The target is a HEAT repeat domain-containing protein from Limnospira: VTTEDEDTRREAAESLGNIDTGNSEAIAALVKLIATTQDRAIHLKAAESLEKIGQGNPEAITALVNVIATTKNEDTRRQAAESLEKIDPGNPEAITALVNVIATTKN

The starting design is a 70-residue minibinder: SEREARKAFIEGRIKHLEPVIEMLEEIIEELEEEIESGESDDEEKLEELKEMLTRYKTYLKKYKEELAKL

Co-folded model of the target and the binder:
Amino acid sequence: VTTEDEDTRREAAESLGNIDTGNSEAIAALVKLIATTQDRAIHLKAAESLEKIGQGNPEAITALVNVIATTKNEDTRRQAAESLEKIDPGNPEAITALVNVIATTKN
Amino acid sequence: SEREARKAFIEGRIKHLEPVIEMLEEIIEELEEEIESGESDDEEKLEELKEMLTRYKTYLKKYKEELAKL
């Protein structure tokens, strides 16, 4: 992945966050970015955009819960849980995932 | 009814939050002892755990306040 490719994906994530609140296609794209990217800046931008358009949104919540439940990548799980907590404060799936990551980390 | 559904939702959130908060308090206490004894030096993890505890206690307080109004 080149620096220009990273910039393009980050700009796409930002543009999706400027779409109308509750847009199902934008939400699905942002959740997919969170679930699949390994670039920290893209994760951050996608999460920021999802926070803007996904507050309390059942589709976003369900999609993030599914990512948390199915991913094999612990960094992806943590970031999906952080995003889920921001759009649904107090969500049990997000809390359980975050506490488990921290509680099982030694040193 | 919508009120009964909201009440059950909040009660479920409280039921989940309370044991998590208790567990966080225990984890924090243990890490503080490890740092004091020199067994750990992970001050950043301790700060992160304390921030989580504060946030979850805030969620719990707000849920309990809403429940009292229902």

The site combines a hydrophobic helical face (P92, I95, L98, V99, I102, A103), an adjoining loop (D88 to N91) and the acidic E82 and E85. Binder helix 1 meets it through R13, H16, V20 and M23, and helix 2 through residues from K45 to Y63. Throughout, residues numbered above 70 belong to the target and the rest to the binder. All complexes are models, and every binding outcome is predicted rather than measured.

## Trial 1: L49→F + Y63→F

Binder L49 rests against target I102, and Y63 hydrogen-bonds to the P89 backbone. With both mutated, predicted affinity increases, and this becomes the running best. F49 reaches A103 as well as I102, while F63 lies against P89. Wider nonpolar contact may explain the gain, though neither mutation is isolated.

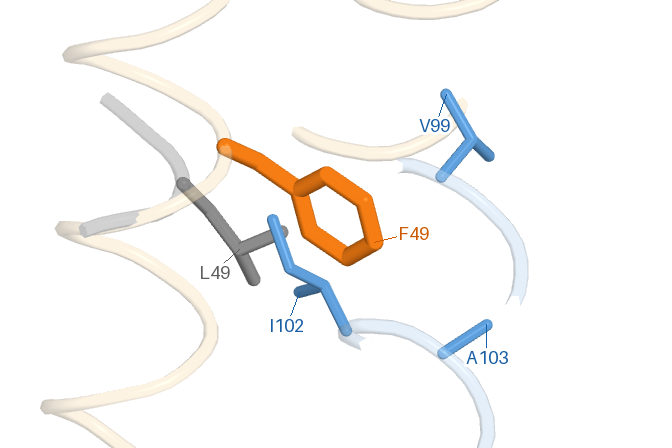
L49→F beside target V99, I102 and A103, with the old side chain gray, the new one orange and target residues blue. Each close-up shows one of several predicted models, with close polar atoms joined by dashes; the text counts only contacts that most of the models share.

## Trial 2: E48→V + Y56→L

E48 touches target I102; Y56 contacts I95 and hydrogen-bonds to E85. The modelled interaction gets weaker. V48 only grazes I102, and L56 keeps I95 but loses E85. K45 and M52 also leave I102, so thinner packing may contribute.

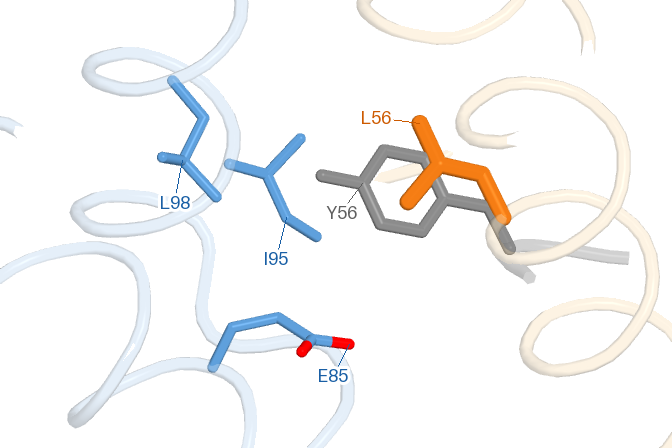
Y56→L beside target E85, I95 and L98.

## Trial 3: R13→H + F49→W

R13 forms a salt bridge with target D88 and a hydrogen bond to the P89 backbone, while F49 covers I102 and A103. Computed binding goes down. W49 adds V99, but H13 trades the salt bridge for a hydrogen bond and misses P89, which may outweigh the extra packing.

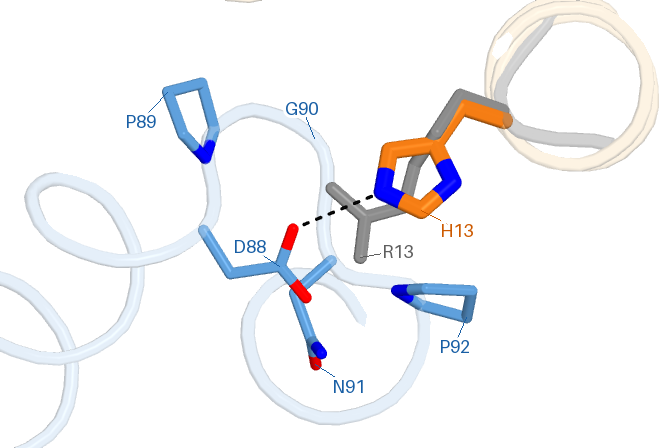
R13→H near target D88 to P92, with the old binder laid onto the new pose.

## Trial 4: K45→F + Y59→F

K45 lies along target I102 and hydrogen-bonds to the A103 backbone; Y59 touches E85, P89 and G90. The variant is predicted to bind worse. F45 meets I102 and K106, and F59 loses G90. A phenyl ring cannot replace lysine's hydrogen bond, one possible cause.

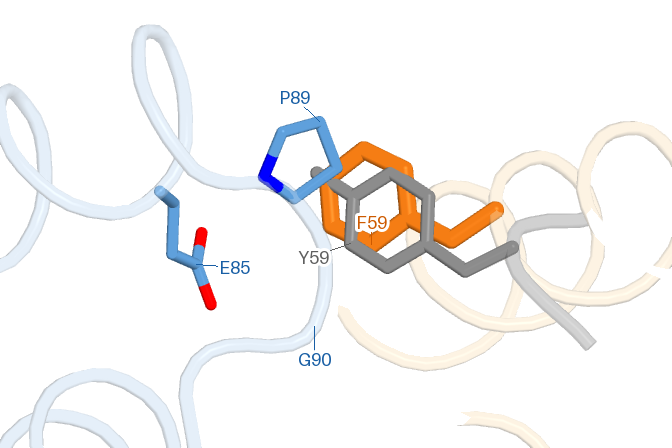
Y59→F beside target E85, P89 and G90.

## Trial 5: H16→F

In the running best, H16 sits against target P92. The modelled interface improves, and the mutation is carried forward. F16 spans both P92 and I95, suggesting that this hydrophobic patch suits a larger, nonpolar ring.

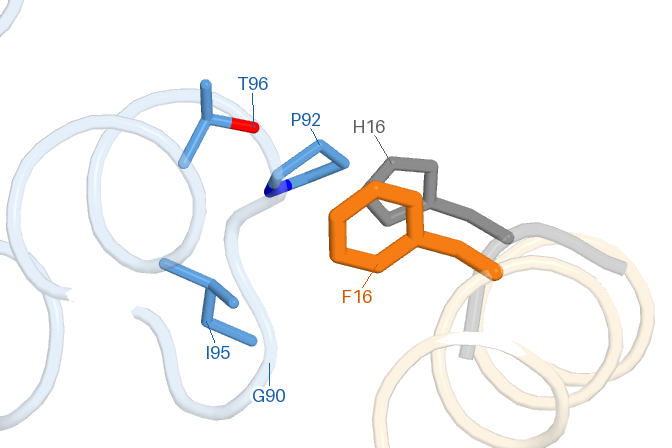
H16→F among target G90, P92, I95 and T96.

## Trial 6: E48→D + M52→A

E48 pairs with target R78 and touches I102; M52 covers L98, V99 and I102. Predicted affinity is about the same, so the running best stands. D48 retains only I102, which A52 scarcely reaches. The contacts do not explain why these losses cost so little.

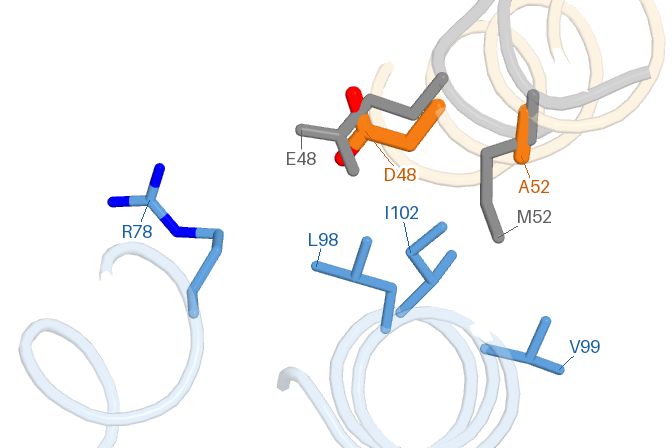
E48→D + M52→A near target R78, L98, V99 and I102.

## Trial 7: F16→K + R55→E

F16 covers target P92 and I95, and R55 forms a salt bridge with E85. Computed binding goes down sharply. K16 loses I95, while E55 places a negative charge near E85. Repulsion and lost hydrophobic contact probably both matter.

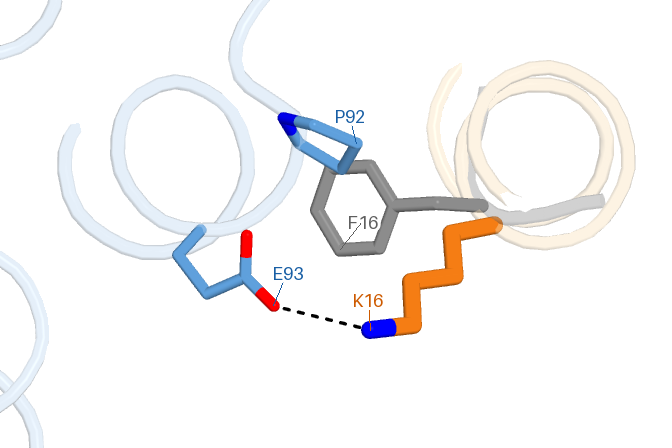
F16→K near target P92 and E93, with the old binder laid onto the new pose.

## Trial 8: Y59→F

Y59, lying against target E85, P89 and G90, is now mutated alone. The modelled interaction is essentially unchanged, and tyrosine stays. F59 keeps the same neighbours, so the hydroxyl appears dispensable. This points toward K45→F as the liability in trial 4, although the background differs.

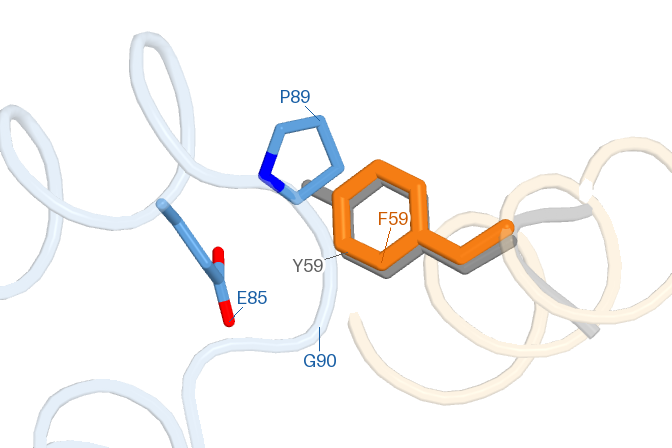
Y59→F with target E85, P89 and G90.

## Trial 9: F9→P + M52→D

F9 only brushes target D88, whereas M52 nestles against L98, V99 and I102. Predicted affinity decreases greatly. P9 has no lasting target contact, and D52 hardly meets I102. Proline may disturb helix 1, and a carboxylate probably suits the hydrophobic face poorly.

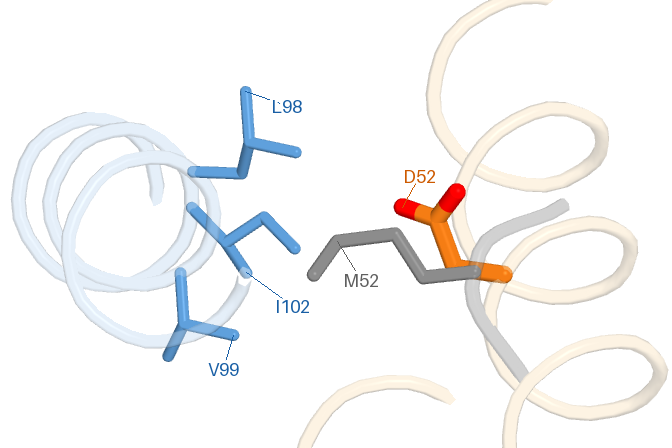
M52→D opposite target L98, V99 and I102.

## Trial 10: D42→W

D42, in a binder loop, makes glancing contact with target N107. Computed binding holds about level, and the mutation is not kept. W42 is just as marginal, apparently too peripheral for its bulk to matter.

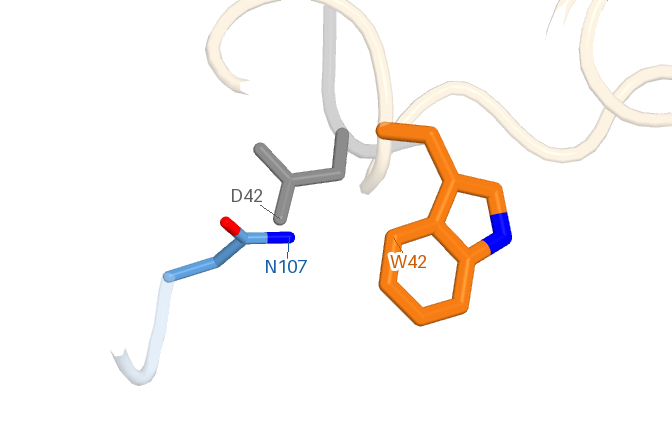
D42→W near target N107.

## Trial 11: K45→L + E48→R

Both original residues touch target I102; K45 here hydrogen-bonds to the T105 backbone, and E48 pairs with R78. The modelled interface deteriorates markedly. Both polar links disappear, and the new side chains only skim I102. Reversing the charge that paired with R78 may add to the cost.

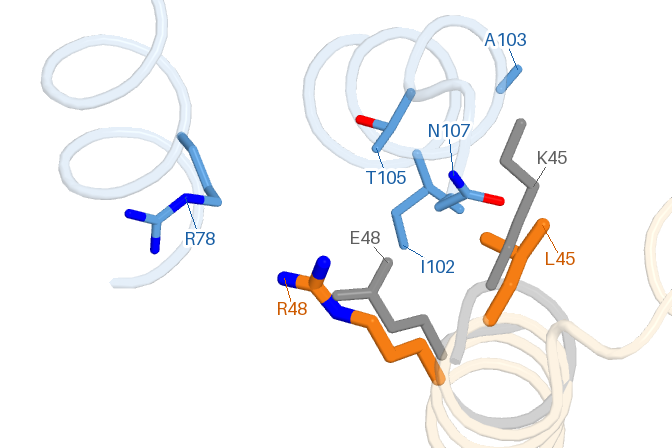
K45→L + E48→R near target R78, I102, A103, T105 and N107.

## Trial 12: R13→L + D42→L

R13 engages target D88, P89, G90 and P92, while D42 grazes N107. The variant is predicted to bind far worse. It cannot be placed reliably on the target, so its contacts are unknown. Since position 42 tolerates tryptophan, losing arginine is the likelier cause.

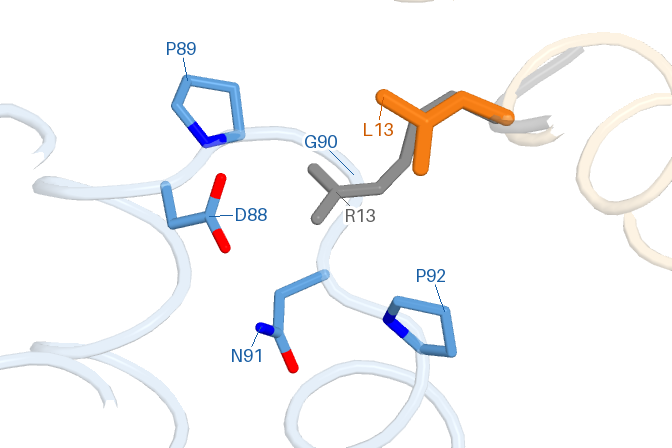
R13→L near target D88 to P92, with the variant laid onto the earlier design's pose.

## Trial 13: F63→L

F63 leans on target P89. With leucine there, predicted affinity decreases. L63 makes no persistent target contact, although R13 and Y59 gain hydrogen bonds to the loop backbone. An aromatic ring probably reaches the proline more easily.

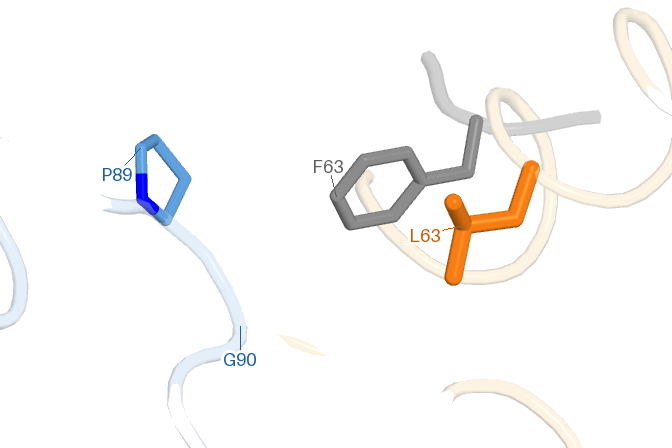
F63→L beside target P89 and G90.

## Trial 14: L17→I + Y59→R

L17 scarcely meets target I95; Y59 lies across E85, P89 and G90. The modelled interaction gets much weaker. I17 remains marginal, and R59 loses G90 but pairs with E85, while R55 switches from E85 to E82. The new salt bridge may merely displace an existing one at the expense of ring packing, though I17 could also contribute.

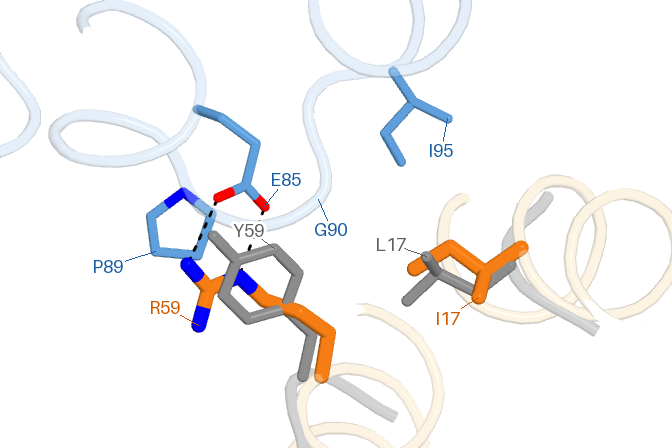
L17→I + Y59→R near target E85, P89, G90 and I95.

## Trial 15: E48→D + M52→L

E48 contacts target R78 and I102, and M52 sits over L98, V99 and I102. Computed binding goes up, giving a new running best. L52 keeps methionine's partners, D48 keeps I102 but loses R78, and R55 adds a salt bridge to E82. Only position 52 differs from trial 6, so leucine outperforms alanine, probably by filling the hydrophobic patch. The share of D48 is unresolved.

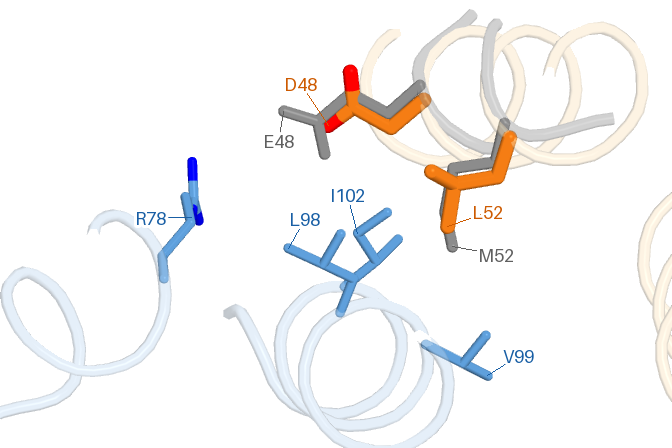
E48→D + M52→L near target R78, L98, V99 and I102.

## Trial 16: R55→V

R55 now bridges target E82 and E85. The valine variant is predicted to bind worse. Short and uncharged, V55 hardly reaches E85, so the missing salt bridges are the likely cause.

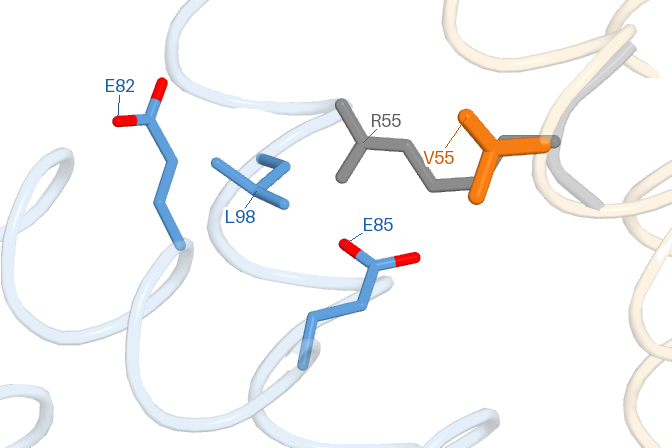
R55→V beside target E82, E85 and L98.

## Trial 17: L52→R + Y56→E

L52 covers target L98, V99 and I102; Y56 touches I95 and hydrogen-bonds to E85. The modelled interface deteriorates severely. R52 leaves V99 and I102 and pairs with E85, which R55 loses. E56 keeps I95 but brings like charge near E85. The new charges plausibly upset both packing and charge pairing.

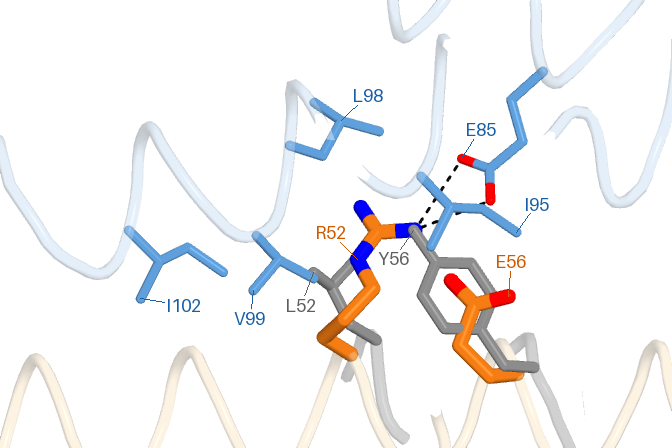
L52→R + Y56→E near target E85, I95, L98, V99 and I102.

## Trial 18: R13→Y + K45→Y

R13 bonds to target D88 and the P89 backbone; K45 contacts I102 and the A103 backbone. Predicted affinity decreases steeply. No trustworthy arrangement of the complex emerges, so lost polar anchors at both ends of the site are only a possible explanation.

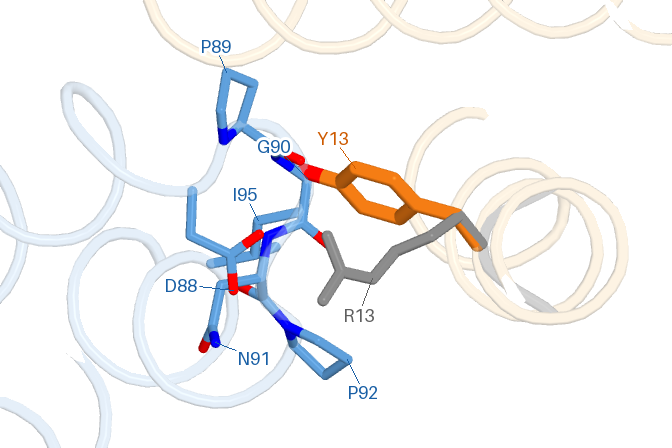
R13→Y near target D88 to P92 and I95, with the variant laid onto the earlier design's pose.

## The final design

The overall best comes from trial 15: SEREARKAFIEGRIKFLEPVIEMLEEIIEELEEEIESGESDDEEKLEDFKELLTRYKTYLKKFKEELAKL

It carries H16→F + E48→D + L49→F + M52→L + Y63→F, has a confidently modelled interface, and is predicted to bind far better than the start.

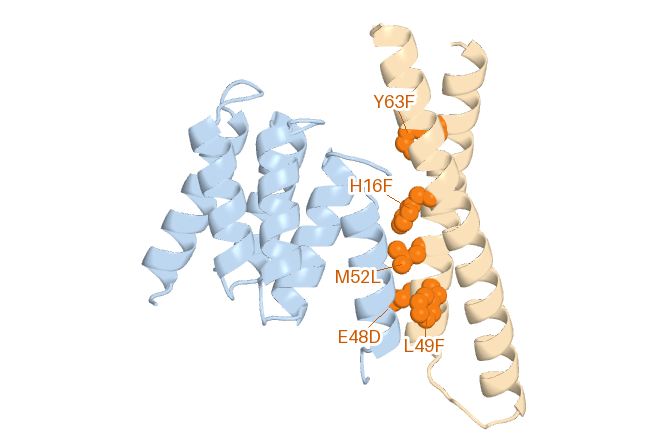
The final complex, with the target pale blue, the binder pale orange and side chains that differ from the start as orange spheres.

## What the target wants

The predictions favor a hydrophobic centre: binder F16 over target P92 and I95, V20 and Y56 on I95, and F49 and L52 across L98, V99, I102 and A103. Around it they favor long, positive side chains: R13 for D88 and the loop backbone, R55 for E82 and E85, and K45 for the backbone near A103. Aromatic rings appear to suit positions 59 and 63 beside the target loop, although F63 is not among the final model's main contacts. Position 48 accommodates either acidic residue, and position 42 seems to matter little.

The predictions argue against charges at 16 or 52, acidic residues facing target E85, shorter aliphatic replacements at 55, 56 or 63, and giving up R13 or K45. Many of these warnings rest on paired mutations, so they are less certain than the single-mutation evidence for F16, R55 and F63.